Shaping a nanobody against 1,4-dihydroxy-6-naphthoate synthase

The target is 1,4-dihydroxy-6-naphthoate synthase from Paenibacillus. The site spans several strands and the neighbouring loops and helices, where acidic side chains mingle with aromatic and aliphatic ones.

The target sequence is: MPHHNLNLFCKIYLDTDLDRAIVLSDISRAIGGQPGPYSSLVHGICDLDVIRNDDFNEQKRKVLPDGFLFSKYLIEIEPSKGIRTETYITTISRLLERLWERGYKAVASCDFEELLLNKGGYNQLQE

The binder, a nanobody of 118 residues, starts as: EVQLVESGGGLVQAGGSLRLSCAASGFTFSNSMMGWYRQAPGKQRVVVASIRRSGRTYYPDSVKGRFTISRDNAKNTVYLQMNSLKPEDTAVYYCAKIAGRLADVLHWGQGTQVTVSS

In silico complex, binder last:
């Protein structure tokens, strides 16, 4: 069965100097969710959490190709219960696209990167 | 400096149980993604459990229902409860700090031997 027992955890490294509250607002708009129990995140496709990256390093985040690992924020994402895998993956690609459109340096790290738009953004840093 | 120190391995009869522990230091454990991997002689090191900061877990089919990963953030420790052990579970078990992909391990422990006799 394709995708049977696929590890669907996704970590997006998000390098920005913006405050966490602004970052959360931008992510909510990018997914089309709203804060609170009636948002698309509550009825929707994925559960996510935005945290400060403990490995954040001002100098290392600027060094290619692996500097993204030292980004200021992480987005940790899981599919909501009952969501089809294809819908979940498409939603992550949409989130990444919206974040790139806003000028964020965002790179996804997960076991299904090859199914994401621009392979999650990793190749952008190599080029 | 990151250190991961496993303990609790040993010899056990098939059908038995073991609990592995991994004491972590040198990083903010409560924000980390952690896992247990194993390597049988002549085989590649493969994941058997992972646990996210949120407490959500992942298990491959080979151990699902028999193995349970857990974490204690107050003690900076991750555990692997292994039940209904089979000879096929014989391996060196490694604690790991995981980046995001299960193949991308940032730091390995030294390993602890688990041997399951028939």
């Amino acid at each position: 069965m394709p995708h049977h027992n696929l590890n669907l955890f996704c970590k997006i490294y998000l390098d920005t100097d913006l405050d966490r509250a602004i970052v959360l607002s931008d992510i909510s708009r990018a997914i089309g969710g709203q804060p609170g129990p009636y948002s698309s995140l509550v009825h929707g496709i994925c559960d996510l959490d935005v945290i400060r990256n403990d490995d954040f390093n001002e100098q290392k985040r600027k060094v290619l190709p692996d500097g993204f690992l030292f980004s200021k924020y992480l987005i940790e994402i899981e599919p909501s219960k009952g969501i089809r895998t294809e819908t979940y993956i498409t939603t992550i690609s949409r989130l990444l696209e919206r974040l790139w459109e806003r000028g964020y340096k965002a790179v996804a790290s997960c076991d299904f990167e090859e199914l994401l738009l621009n392979k999650g953004g990793y190749n952008q840093l190599q080029e | 400096e990151v250190q991961l120190v496993e303990s609790g391995g040993g010899l056990v009869q098939a059908g038995g149980s073991l609990r592995l522990s991994c004491a972590a230091s040198g990083f903010t454990f409560s924000n980390s993604m952690m896992g247990w991997y194993r390597q049988a002689p002549g085989k590649q090191r493969v994941v058997v459990a992972s646990i996210r900061r949120s407490g959500r877990t992942y298990y491959p089919d080979s151990v699902k229902g028999r193995f349970t990963i857990s974490r204690d953030n107050a003690k900076n420790t991750v555990y692997l409860q292994m039940n209904s052990l089979k000879p096929e579970d014989t391996a060196v078990y490694y604690c790991a700090k995981i980046a995001g992909r299960l193949a991308d391990v940032l730091h390995w422990g030294q390993g602890t031997q688990v041997t399951v006799s028939s």

Residues are numbered sequentially along each chain, not by an antibody scheme. Every structure and outcome here is computed, and none has been checked by experiment. Each mutant is compared with the parent sequence, meaning the best design up to that point.

Assuming a mutant changing glycine 100 to histidine in CDR3 were built, would it beat the parent sequence? Probably not; it is predicted to fall far short. The binder's Gly100 only grazes the target's Phe9, Lys11 and Ser109, and with histidine no reliable complex emerges. There may be too little room here for a ring.

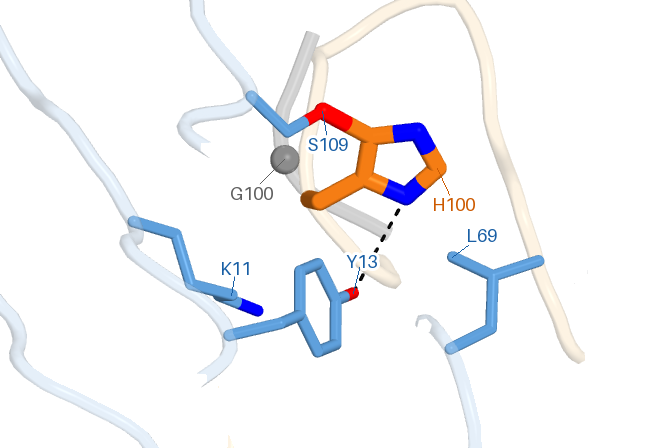
Glycine 100 to histidine, with the old residue in gray, the new in orange and the target's Lys11, Tyr13, Leu69 and Ser109 in blue. Only one of the repeated predictions is pictured each time, with dashes for its possible hydrogen bonds; the text counts only contacts that most of the models share.

Following the edit of arginine 53 to leucine in CDR2, how does the binder compare with the parent sequence? Its predicted binding is far worse. Arg53 forms salt bridges with the target's Asp49 and Glu76 and rests against Ile51. Leucine cannot pair with either acid, which may be why the mutant finds no convincing position.

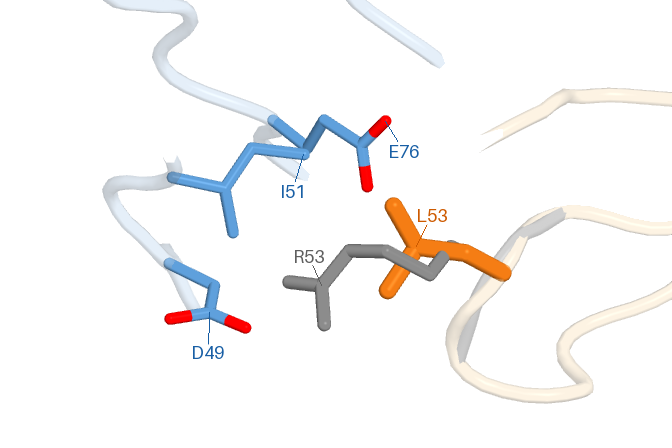
Arginine 53 to leucine, laid onto the parent's pose beside the target's Asp49, Ile51 and Glu76.

Should changing arginine 52 to threonine in CDR2 be avoided? No, it greatly boosts predicted binding. Arg52 lies against the target's Phe9 and pairs with Glu78. Threonine keeps the Phe9 contact, while the binder's Arg56 takes over the salt bridge and meets the target's Pro79. A shorter residue plausibly relieves crowding among the loop's arginines. This edit is carried forward.

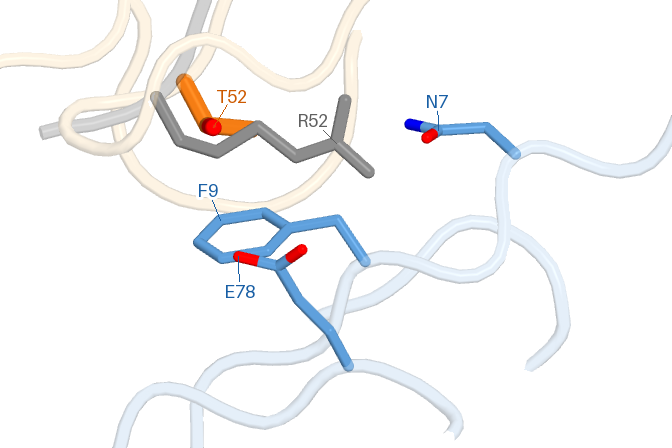
Arginine 52 to threonine, with the target's Asn7, Phe9 and Glu78.

What does changing glycine 100 to tyrosine do to affinity? It lowers predicted affinity sharply. The glycine brushes the target's Phe9, Lys11, Tyr13 and Ser109, whereas the tyrosine mutant cannot be placed with confidence. Light contact, it seems, need not mean there is space to fill.

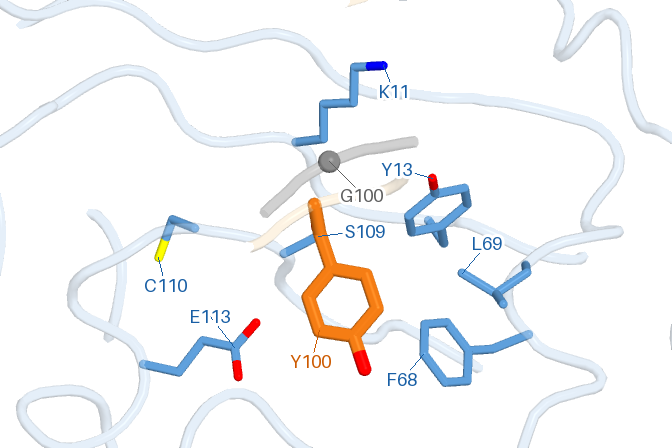
Glycine 100 to tyrosine, among target residues including Lys11, Tyr13, Phe68 and Ser109.

Is this binder improved by changing tyrosine 59 to proline in CDR2 and lysine 97 to glycine in CDR3? It appears not; modelled binding worsens greatly, with no dependable pose. The Tyr59 backbone hydrogen-bonds to the target's Asn5, and Lys97 pairs with the target's Asp55. Proline could distort that backbone and glycine removes the charge, but their effects cannot be separated.

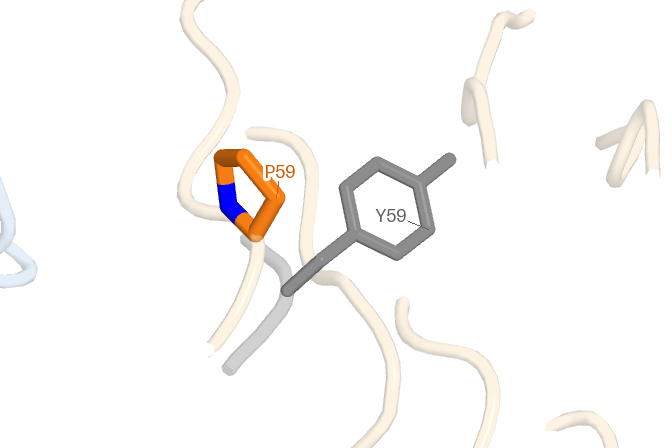
Tyrosine 59 to proline, with no target residue near enough to be drawn.

If glycine 100 were changed to aspartate, would the mutant outdo the parent sequence? Probably not; it is expected to bind far worse. Glycine's glancing contacts, including those with the target's Lys11, give way to an uncertain pose. The chance of pairing with that lysine apparently does not repay fitting a charged side chain here.

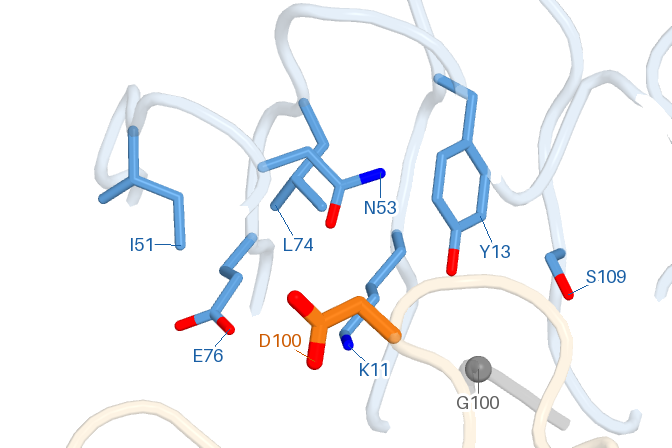
Glycine 100 to aspartate, laid onto the parent's pose near target residues including Lys11, Tyr13, Glu76 and Ser109.

After changing leucine 102 to tyrosine in CDR3, how does the binder compare? It is predicted to bind much worse than the parent sequence. Leu102 sits against the target's Asn7 and Asp111, with a backbone hydrogen bond to the latter. The mutant has no trustworthy placement, perhaps because the ring is too bulky.

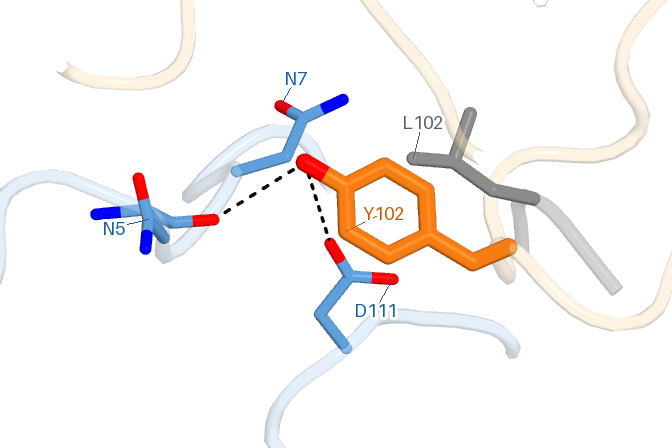
Leucine 102 to tyrosine, with the target's Asn5, Asn7 and Asp111.

Should the combination of serine 54 to arginine in CDR2 and leucine 102 to valine be avoided? No, it improves predicted binding. Position 54 trades a hydrogen bond to the target's Glu78 for a salt bridge with Asp49, a natural match for this acidic patch. Valine lets go of the target's Asn7 but keeps the packing and backbone bond with Asp111. Neither edit can be credited alone, and both join the parent sequence.

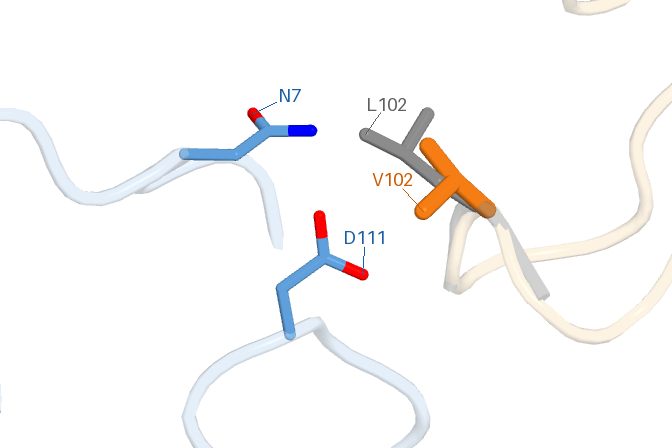
Leucine 102 to valine, with the target's Asn7 and Asp111.

What do arginine 54 to phenylalanine and, in CDR3, arginine 101 to asparagine do to affinity? Together they lower it in the prediction. Phe54 only skims the target's Asp49, where arginine forms a salt bridge. Asn101 keeps contact with the target's Ser109 and Cys110, but its link to Glu113 is a hydrogen bond in place of a salt bridge. Either lost charge pair could be responsible.

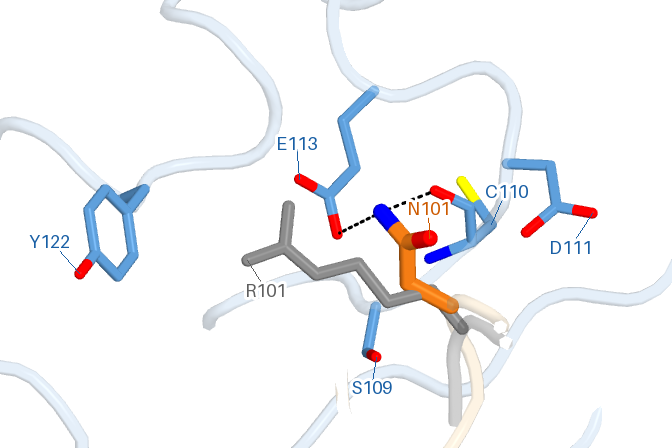
Arginine 101 to asparagine, with the target's Ser109, Cys110, Asp111, Glu113 and Tyr122.

Is the binder improved by changing arginine 53 to asparagine and lysine 97 to arginine? It appears not; predicted binding falls steeply. Arg97 preserves the salt bridge to the target's Asp55. Asn53, however, offers just a hydrogen bond to the target's Glu76, giving up the salt bridges and the Ile51 contact. That makes position 53 the likelier cause, though the edits are not isolated.

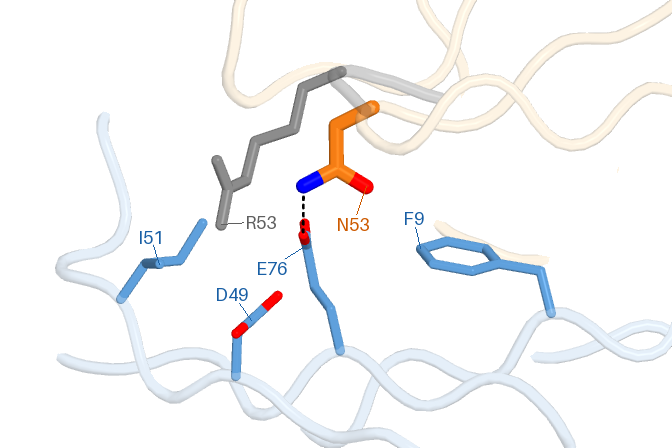
Arginine 53 to asparagine, with the target's Phe9, Asp49, Ile51 and Glu76.

Assuming valine 102 were changed to glutamine, would that beat the parent sequence? Probably not; its computed binding is far weaker. Glutamine retains valine's contacts with the target's Asp111 and adds hydrogen bonds to Asn7 and Asp111. Elsewhere, the binder's Arg53 and Ala99 lose some packing. The local contacts do not explain the drop, a reminder that extra hydrogen bonds guarantee little.

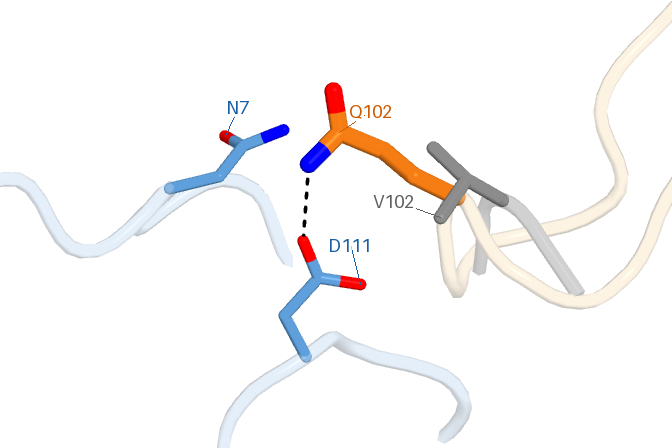
Valine 102 to glutamine, with the target's Asn7 and Asp111.

Following the edit of alanine 99 to glycine in CDR3, how does the binder fare? It is modelled to bind far worse than the parent sequence. The backbone bond to the target's Lys11 survives, but contact with Leu69 goes, and the binder's Asn31 parts from the target's Asp54. Losing the methyl group may also leave the loop too flexible.

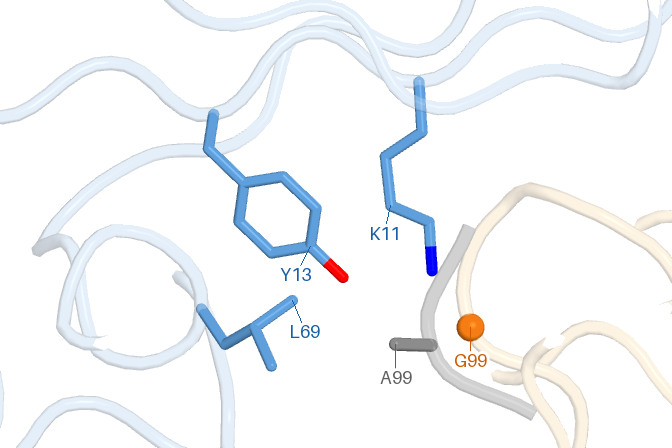
Alanine 99 to glycine, with the target's Lys11, Tyr13 and Leu69.

Should changing threonine 52 to leucine be avoided? Yes, predicted binding drops sharply. Threonine nestles against the target's Phe9, while the leucine mutant yields no credible complex. Since arginine also does much worse here, the position seems to favor a compact side chain.

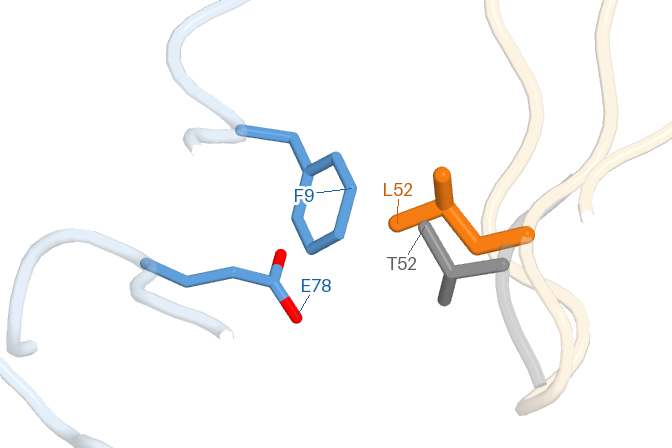
Threonine 52 to leucine, with the target's Phe9 and Glu78.

What does changing methionine 33 to tryptophan in CDR1 do to affinity? It raises predicted affinity. Methionine touches only the target's Phe9, whereas tryptophan spreads across Phe9, Cys10, Lys11 and Glu76 and hydrogen-bonds to Glu76. A broad ring bearing a hydrogen-bond donor likely suits this partly oily, partly acidic surface. The parent sequence takes on this edit.

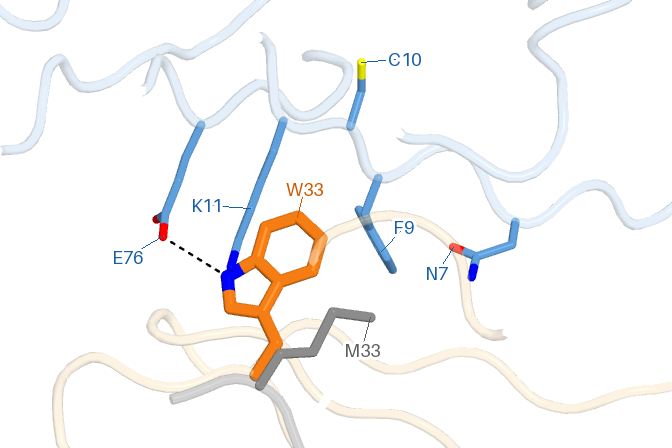
Methionine 33 to tryptophan, with the target's Asn7, Phe9, Cys10, Lys11 and Glu76.

Is the binder improved by changing tryptophan 33 to isoleucine? It appears not; computed binding is much poorer. Isoleucine keeps the target's Phe9 but loses Cys10, Lys11 and Glu76, and the binder's Arg54 drops a salt bridge to the target's Glu78. Hydrophobicity alone seems no substitute for tryptophan's reach and hydrogen bond.

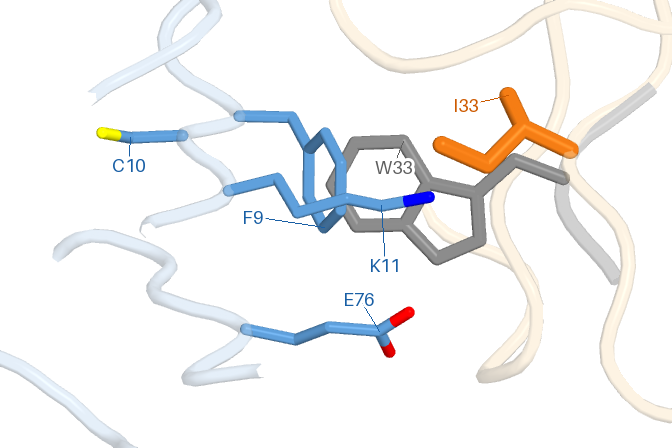
Tryptophan 33 to isoleucine, with the target's Phe9, Cys10, Lys11 and Glu76.

Would a mutant combining serine 50 to leucine in CDR2 with alanine 99 to tryptophan beat the parent sequence? Probably not; it is predicted to fall short. Position 50 goes from grazing the target's Asn7 to leaning on Phe9. Trp99 meets the target's Asp55 and Leu69, and its backbone bond moves from Lys11 to Tyr13. That shift hints at a displaced loop, but neither edit can be singled out.

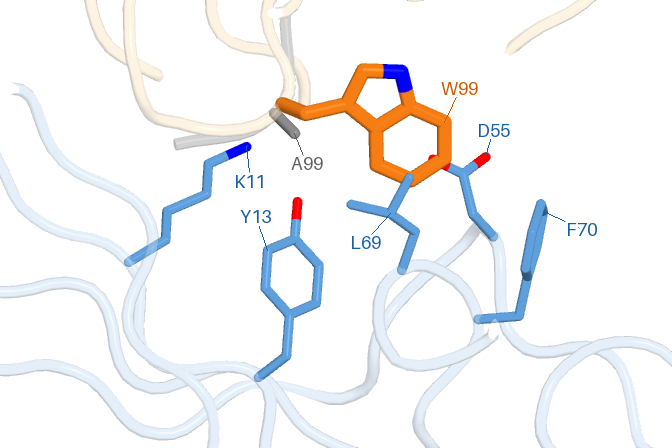
Alanine 99 to tryptophan, with the target's Lys11, Tyr13, Asp55, Leu69 and Phe70.

After changing valine 102 to proline, how does the binder compare? It is predicted to bind comparably, and the parent sequence keeps valine. Proline still rests on the target's Asp111 but, having no amide hydrogen, loses the backbone bond. New contacts, such as the binder's Ile98 backbone bonding to the target's Lys11, may offset this and other losses.

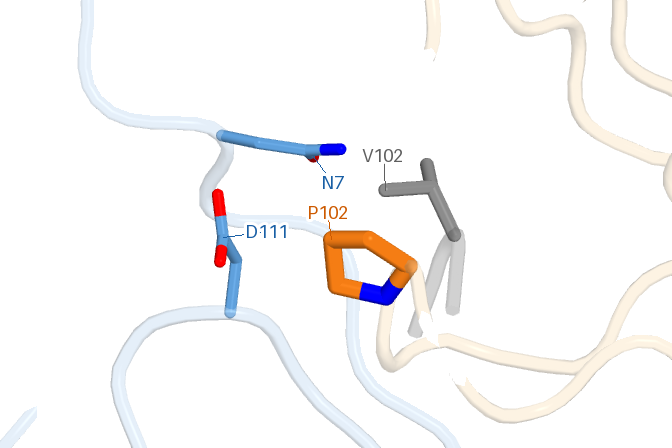
Valine 102 to proline, with the target's Asn7 and Asp111.

Should changing glycine 100 to asparagine be avoided? Yes, predicted binding drops. In this parent sequence, the glycine backbone hydrogen-bonds to the target's Ser109. Asparagine bonds to the target's backbone at Phe9 and Ser109, but the binder's Asn31 loses its hydrogen bond and Arg53 loses packing. Accommodating the side chain may pull other loops out of place.

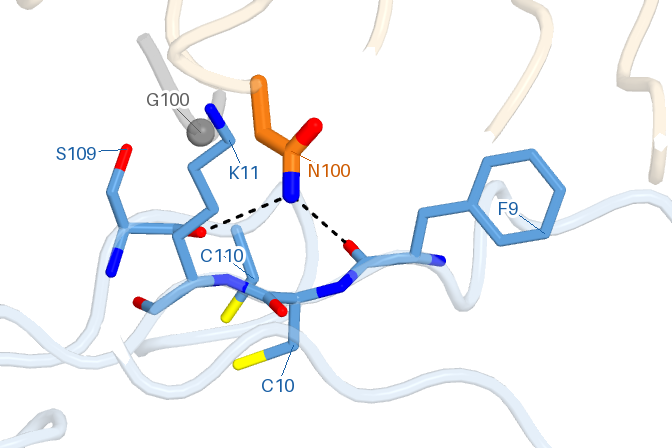
Glycine 100 to asparagine, with the target's Phe9, Cys10, Lys11, Ser109 and Cys110.

The best design overall combines methionine 33 to tryptophan, arginine 52 to threonine, serine 54 to arginine and leucine 102 to valine. Its interface is modelled with confidence, and it is predicted to bind far better than the starting sequence.

Its sequence is: EVQLVESGGGLVQAGGSLRLSCAASGFTFSNSWMGWYRQAPGKQRVVVASITRRGRTYYPDSVKGRFTISRDNAKNTVYLQMNSLKPEDTAVYYCAKIAGRVADVLHWGQGTQVTVSS

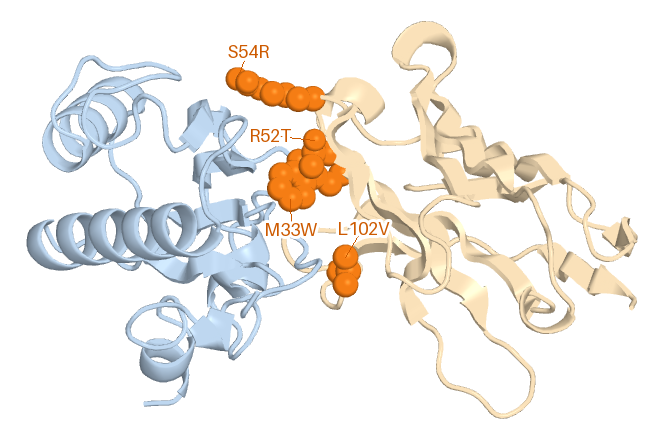
The whole final complex, with the target in pale blue, the binder in pale orange and side chains that differ from the start as orange spheres.

What, then, does this target want from a binder? The predictions favor covering its Phe9 with a broad tryptophan at binder position 33 and a compact threonine at 52. They also favor well-placed positive charges: the binder's Arg53 faces the target's Asp49 and Glu76, Arg54 faces Asp49 and Glu78, Lys97 faces Asp55, and Arg101 faces Glu113. The case is firmest for Arg53, since the others change only in paired edits. The binder's Tyr58, Tyr59, Asp61 and Lys64 gather around the target's Asn5, though none is tested alone.

In CDR3, the predictions favor small residues that let the backbone bond to the target: alanine at 99, glycine at 100 and valine at 102, where proline does about as well without that bond. They argue against every replacement tried for Gly100, glycine at 99, tyrosine or glutamine at 102, arginine or leucine at 52, isoleucine at 33 and the loss of positive charge at 53.